# Minibinder designs against a Nevskiaceae GIY-YIG nuclease family protein

The target was a GIY-YIG nuclease family protein from Nevskiaceae.

Target sequence: MPDSPAPAPWYVYMLECTGDLLYTGVTPDVAQRFEKHRSGRGAAFTRINPPLRVLAALACENRSAALKAEAALKKRRRPAKLAWVRENPWPT

Starting minibinder sequence: GEEERFRLFARLVRKMIRLLKELGDDRIDQAMDIADEVAERVLPKGVEVTLESLARRIEEGLRERLGEEVARRFRETVAEELAQ

Predicted complex (target, then binder):
């Protein structure tokens, strides 16, 4: 049977920002989203605390799954966030 | 203009983050959500804002997400800085 193209995945991702701050978000395109953040058009928080690099990203089945993963990551304390970063490098 | 509003807003957001760090509270993600929510409501519109009105919006976000004590400490910090 021919394979159907899979829907584009959504990603949950984490940025390193100035001030030793970690920013978590979701996007269908990590590189494009990072560039929006870097240019000051991504979020008010990252305009105040500019992003330095993408630390990690994880492909999720769809937007709903990415949003759930984002919420779960935001509940983790910093050491657990950094463990997740080590498990999910970007680019791989 | 928008640059002036953003400068006032950024000052308050940095104050919120500093407070959380001083308290040993690592829920910085909540500060990010508060900042983005407040910015979305006030910065793109042409609404006149003051330092006090922005501070109240951030304080409300802190109260909802992090509780009354953090919100109260933020209010005190803003009041102390304005008095200098």
């Amino acid at each position: 049977m021919p394979d159907s193209p899979a829907p584009a995945p959504w990603y949950v991702y984490m940025l390193e920002c100035t001030g030793d701050l970690l920013y978590t978000g979701v996007t269908p395109d990590v590189a494009q989203r990072f560039e929006k953040h870097r240019s000051g058009r991504g979020a008010a928080f990252t305009r105040i605390n500019p992003p330095l690099r993408v630390l990690a990203a994880l492909a999720c089945e769809n937007r709903s799954a990415a949003l759930k993963a984002e919420a779960a990551l935001k509940k983790r304390r910093r050491p657990a966030k950094l463990a997740w970063v080590r498990e999910n490098p970007w680019p791989t | 203009g928008e640059e002036e509003r953003f400068r006032l807003f950024a000052r308050l957001v940095r104050k919120m983050i500093r407070l959380l760090k001083e308290l040993g509270d690592d829920r910085i993600d909540q500060a990010m959500d508060i900042a983005d929510e407040v910015a979305e409501r006030v910065l793109p519109k042409g609404v006149e804002v003051t330092l006090e009105s922005l501070a109240r919006r951030i304080e409300e976000g802190l109260r909802e997400r992090l509780g009354e004590e953090v919100a109260r400490r933020f209010r005190e910090t803003v009041a102390e800085e304005l008095a200098q």

All structures and binding changes described here were predicted by computer modelling, not measured.

Design 1. G1S left predicted affinity essentially unchanged, and the starting design remained the incumbent. Neither glycine nor serine at the binder's N-terminus made steady contact with the target, so the added hydroxyl group had no lasting partner there.

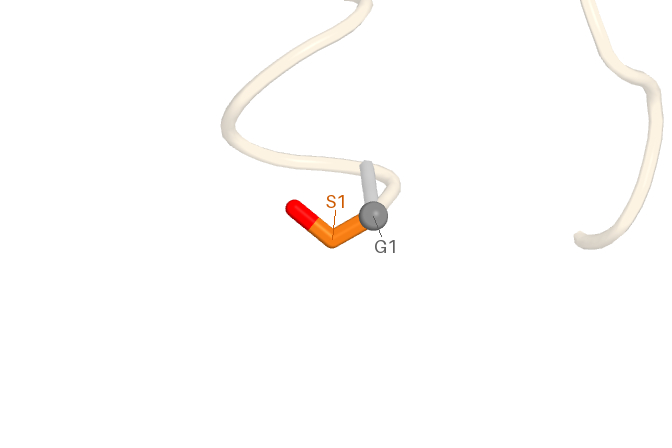
G1S, with the old side chain in gray and the new in orange; target residues are blue in these close-ups, but none is near enough to appear here. Dashes in these pictures mark polar contacts in a single prediction; the text counts only contacts that most of the models share.

Design 2. With M32R, computed binding went down, and the mutation was dropped. Met32, in the binder's second helix, had packed against target Leu22, Tyr23 and Phe45. Arginine kept the aromatic contacts but lost Leu22 and brought a positive charge close to target Lys74, which also lost its packing with binder Asp29. A cation probably suited this hydrophobic patch poorly with a lysine alongside.

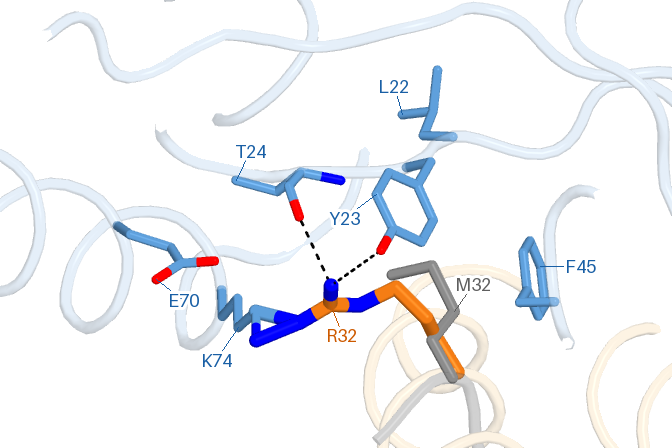
M32R with target Leu22, Tyr23, Phe45 and Lys74.

Design 3. D33Q decreased predicted affinity and was not kept. Asp33, in the binder's second helix, had formed a salt bridge with target Lys74, whereas the neutral glutamine only packed against it. The binder also shifted on the target, gaining some contacts and losing others. The missing charge pair was a likely cause, though the shift may have contributed.

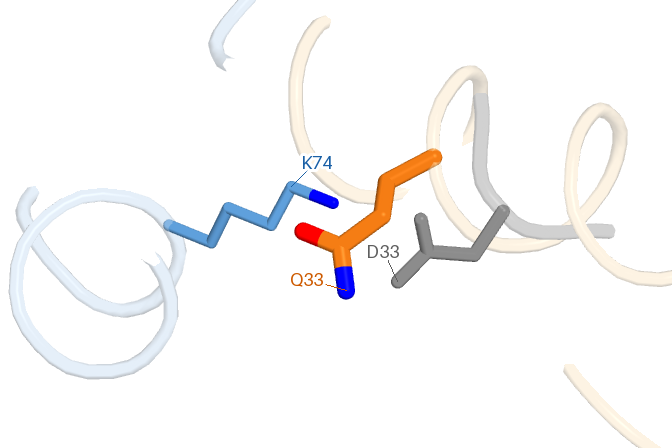
D33Q with target Lys74.

Design 4. Computed binding went down with F6M, so the incumbent stood. Phe6, in the binder's first helix, had rested against Arg47 and Ile48 on a target helix. Methionine touched the same residues, and binder Glu2 even gained a salt bridge with Arg47. The contacts alone did not explain the decrease, but a flexible chain may have covered this surface less well than a flat, rigid ring.

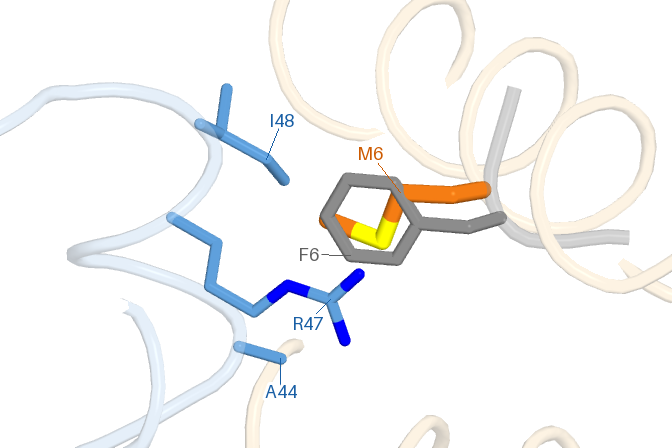
F6M with target Ala44, Arg47 and Ile48.

Design 5. M32P produced a large increase in predicted affinity and became the incumbent. Proline kept methionine's packing on target Tyr23 and Phe45 while giving up Leu22. The preceding binder loop changed its contacts: Ile28 packed on target Leu21, Asp26 packed on target Arg78, and Asp29 gained a salt bridge with Arg78 while losing its packing on Lys74. Proline is often well tolerated near the start of a helix, and here its compact, rigid ring may have helped seat that loop against the target.

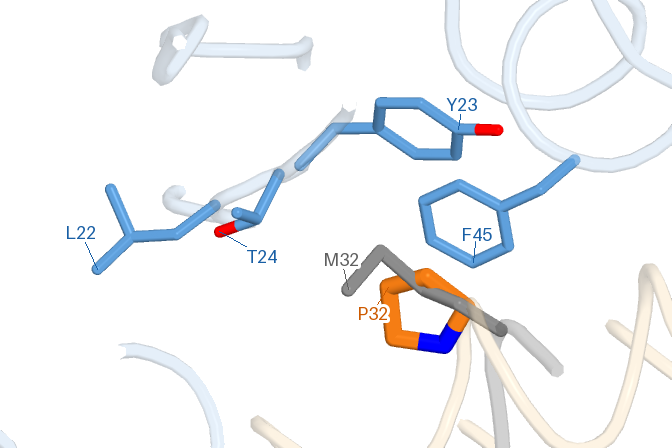
M32P with target Leu22, Tyr23, Thr24 and Phe45.

Design 6. T50S made no appreciable difference to computed binding and was not carried forward. Position 50 lay in a binder loop, where neither threonine nor serine held a steady target contact. Removing the methyl group apparently took nothing from the interface.

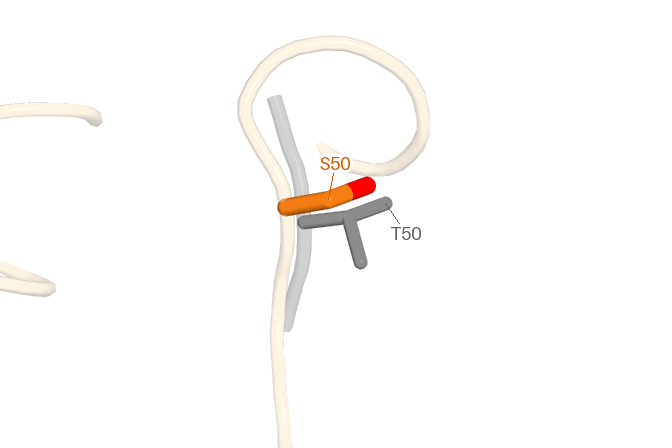
T50S, with no target residue near enough to be drawn.

Design 7. Predicted affinity decreased with A10I, which was discarded. Ala10, in the binder's first helix, had packed against target Ile48. Isoleucine did so too, but binder Phe6 and Arg14, a helical turn to either side, both lost contact with Ile48. The larger, branched side chain probably held the target residue away from those neighbors.

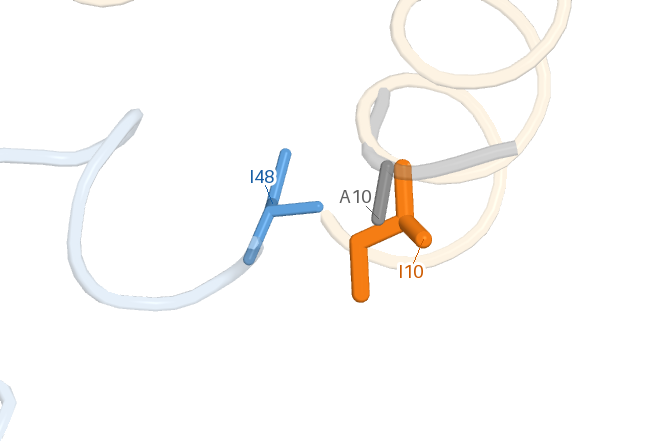
A10I with target Ile48.

Design 8. A31F left computed binding about level, and the incumbent was retained. Ala31, in the binder's second helix, had only grazed target Phe45, and phenylalanine found no steady target contact. Elsewhere, binder Val13 gained packing on Phe45. Binder Asp26 moved its packing from target Arg78 to Pro79 and now hydrogen-bonded to Arg78 backbone to backbone, while binder Asp29 lost its salt bridge with target Lys81. These exchanges brought no net benefit.

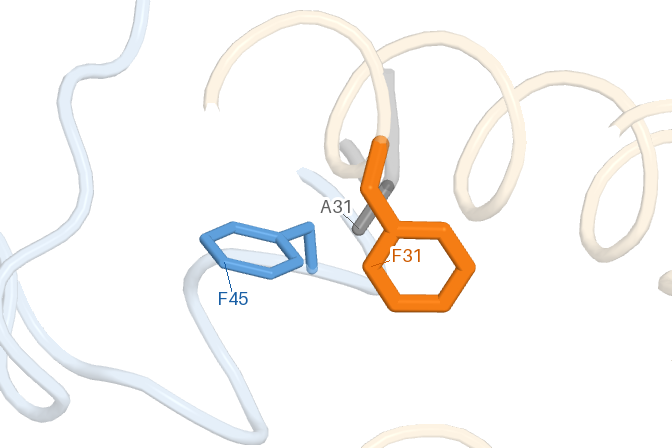
A31F with target Phe45.

Design 9. F6D sent computed binding down and was set aside. In the incumbent, binder Phe6 packed against target Ala44, Arg47 and Ile48, but aspartate kept no steady contact with any of them. Although opposite in charge to Arg47, it formed no lasting salt bridge. It was probably too short and polar to replace the ring.

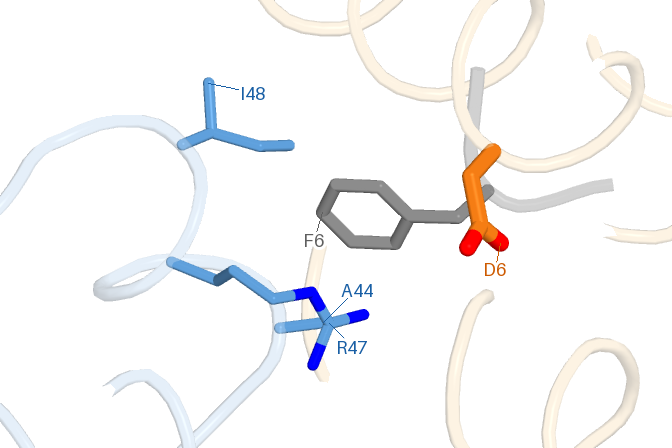
F6D with target Ala44, Arg47 and Ile48.

Design 10. With A39G, predicted affinity stayed about the same, as did the incumbent. Both alanine and glycine at this position in the binder's second helix merely brushed target Ala44. Binder Ile17 lost its packing on target Phe45 without evident cost. The Ala39 methyl group seemed peripheral to the interface.

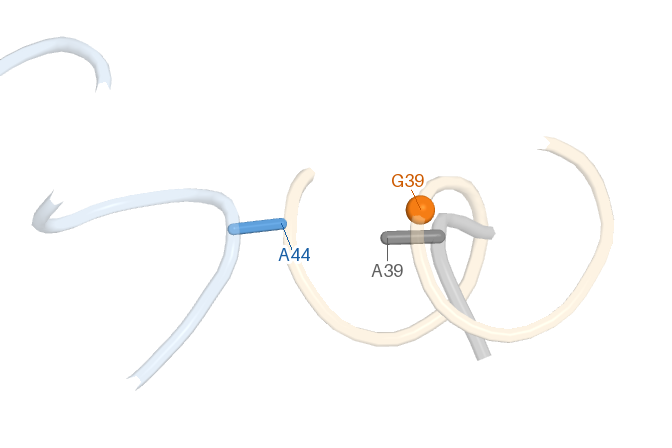
A39G with target Ala44.

Design 11. A10L decreased predicted affinity and was not adopted. Leucine packed on target Ile48 as alanine had, but binder Phe6 and Arg14 again lost their contacts with it. Since leucine and isoleucine branch at different carbons yet had the same effect, bulk was the likelier problem. Alanine apparently left room for its neighbors to close around Ile48.

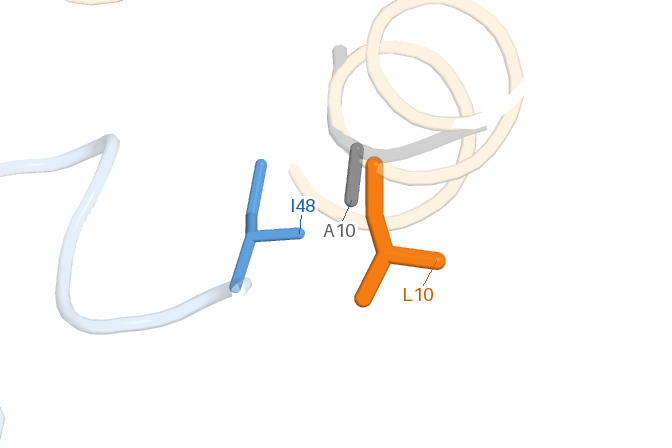
A10L with target Ile48.

Design 12. With D29P, computed binding went down sharply, and the mutation was dropped. Asp29, in the loop before the binder's second helix, had formed salt bridges with target Arg78 and Lys81. Proline only packed against Lys81, and neighboring binder Ile28 lost contact with target Leu21. Removing the carboxylate from this basic patch was probably costly, and proline's restricted backbone may also have disturbed the loop.

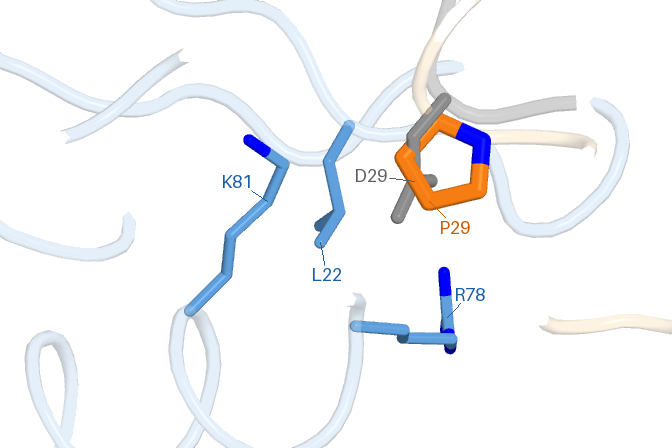
D29P with target Leu22, Arg78 and Lys81.

Design 13. Predicted affinity decreased with F6K, leaving the incumbent in place. Lysine lost the packing that binder Phe6 had made on target Ala44, Arg47 and Ile48, and had no steady contact of its own. With both charges now having fared worse here, the missing ring was a likelier explanation than the sign of the charge.

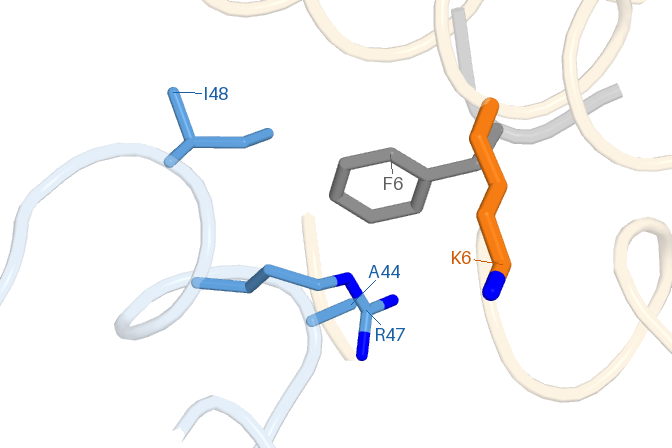
F6K with target Ala44, Arg47 and Ile48.

Design 14. F6L caused a large decrease in predicted affinity and was discarded. Of phenylalanine's target partners, leucine kept Arg47 but lost Ala44 and Ile48. Binder Asp36 also lost its hydrogen bond to the backbone of target Ala44. Together with the methionine result, this suggested that the site needed the ring's shape as well as hydrophobicity. The contacts did not clearly explain why leucine fared worse than the charged replacements.

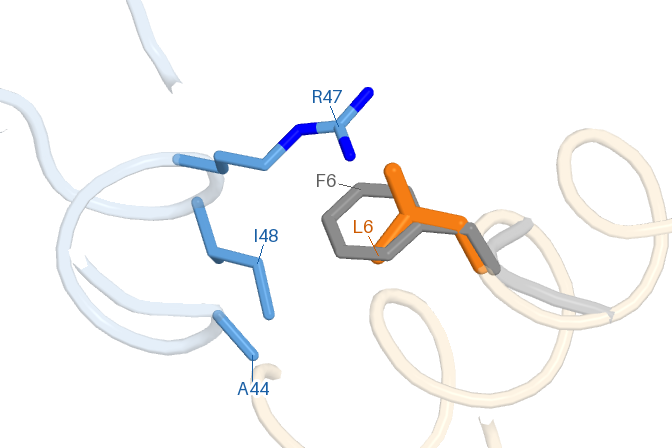
F6L with target Ala44, Arg47 and Ile48.

Design 15. Computed binding went down steeply with P32K, so proline stayed. Lysine still packed on target Tyr23 and Phe45 and added a hydrogen bond to the backbone of target Thr24, but its charge sat close to target Lys74. Binder Asp26 and Asp29 lost their hydrogen bond and salt bridge, respectively, with target Arg78, and binder Ala35 came off Phe45. Repulsion, as suspected for arginine here, probably compounded the loss of the loop arrangement seen with proline.

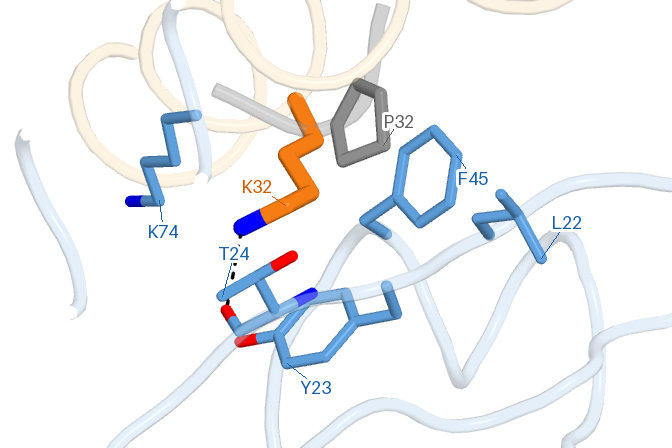
P32K with target Tyr23, Thr24, Phe45 and Lys74.

Design 16. G24K increased predicted affinity and became the incumbent, with Pro32 retained. Neither glycine nor lysine at this binder loop position made steady target contact. Binder Val13 gained packing on target Phe45, binder Asp26 shifted to packing on target Pro79 and a backbone-to-backbone hydrogen bond with Arg78, and binder Asp29 lost its salt bridge with target Lys81. The same exchanges had accompanied A31F without benefit, so they did not explain the increase. An indirect effect on the loop's conformation was possible.

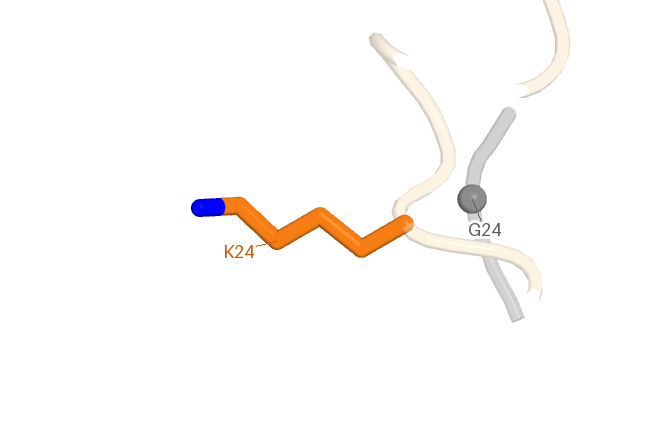
G24K, with no target residue near enough to be drawn.

Design 17. With D26K, computed binding went down, and the mutation was not kept. Lysine preserved this binder loop residue's packing on target Arg77 and Pro79 and its backbone hydrogen bond with Arg78, but lost aspartate's salt bridge with Arg77. Because the other contacts survived, the charge reversal beside a basic stretch of the target was the likely cause.

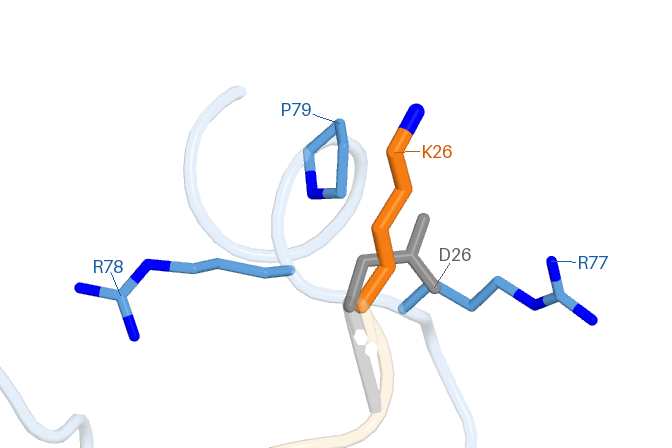
D26K with target Arg77, Arg78 and Pro79.

The best design overall was design 16, which carried G24K/M32P. Its predicted affinity was far higher than that of the starting design, and its interface was modelled with confidence.

Final minibinder sequence: GEEERFRLFARLVRKMIRLLKELKDDRIDQAPDIADEVAERVLPKGVEVTLESLARRIEEGLRERLGEEVARRFRETVAEELAQ

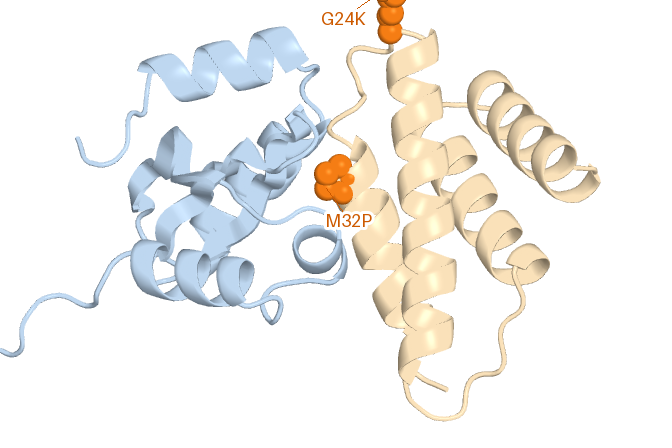
The final complex, with the target in pale blue, the binder in pale orange and the side chains that differ from the start as orange spheres.

The predictions favored close, mostly nonpolar packing over target Phe45 and Ile48. Binder Phe6, Phe9, Ala10, Val13 and Arg14 surrounded Ile48, while Val13, Ile17, Pro32 and Ala35 covered Phe45. Position 6 did best with its aromatic ring, ahead of both aliphatic and charged replacements, and position 10 with a small side chain. At position 32, against target Tyr23 and Phe45, the predictions strongly favored proline and disfavored lysine and arginine, whose charges approached target Lys74.

The target's basic patch favored acidic partners in the models, with binder Asp26 paired to Arg77, Asp29 to Arg78 and Asp33 to Lys74. The neutralizing or charge-reversing mutation tried at each of these positions decreased predicted affinity, most severely with proline at 29. Binder Asp36 hydrogen-bonded to target Tyr23 and the backbone of Ala44 and Phase45's shared helix, and binder Ile28 packed on target Leu21, though neither was tested by mutation. Lysine was favored over glycine at binder position 24 without steady target contact, while the mutations at 1, 31, 39 and 50 made little difference. Overall, the predictions favored keeping Phe6, Pro32 and the aspartates, and avoiding bulk at position 10 and positive charge at 26 or 32.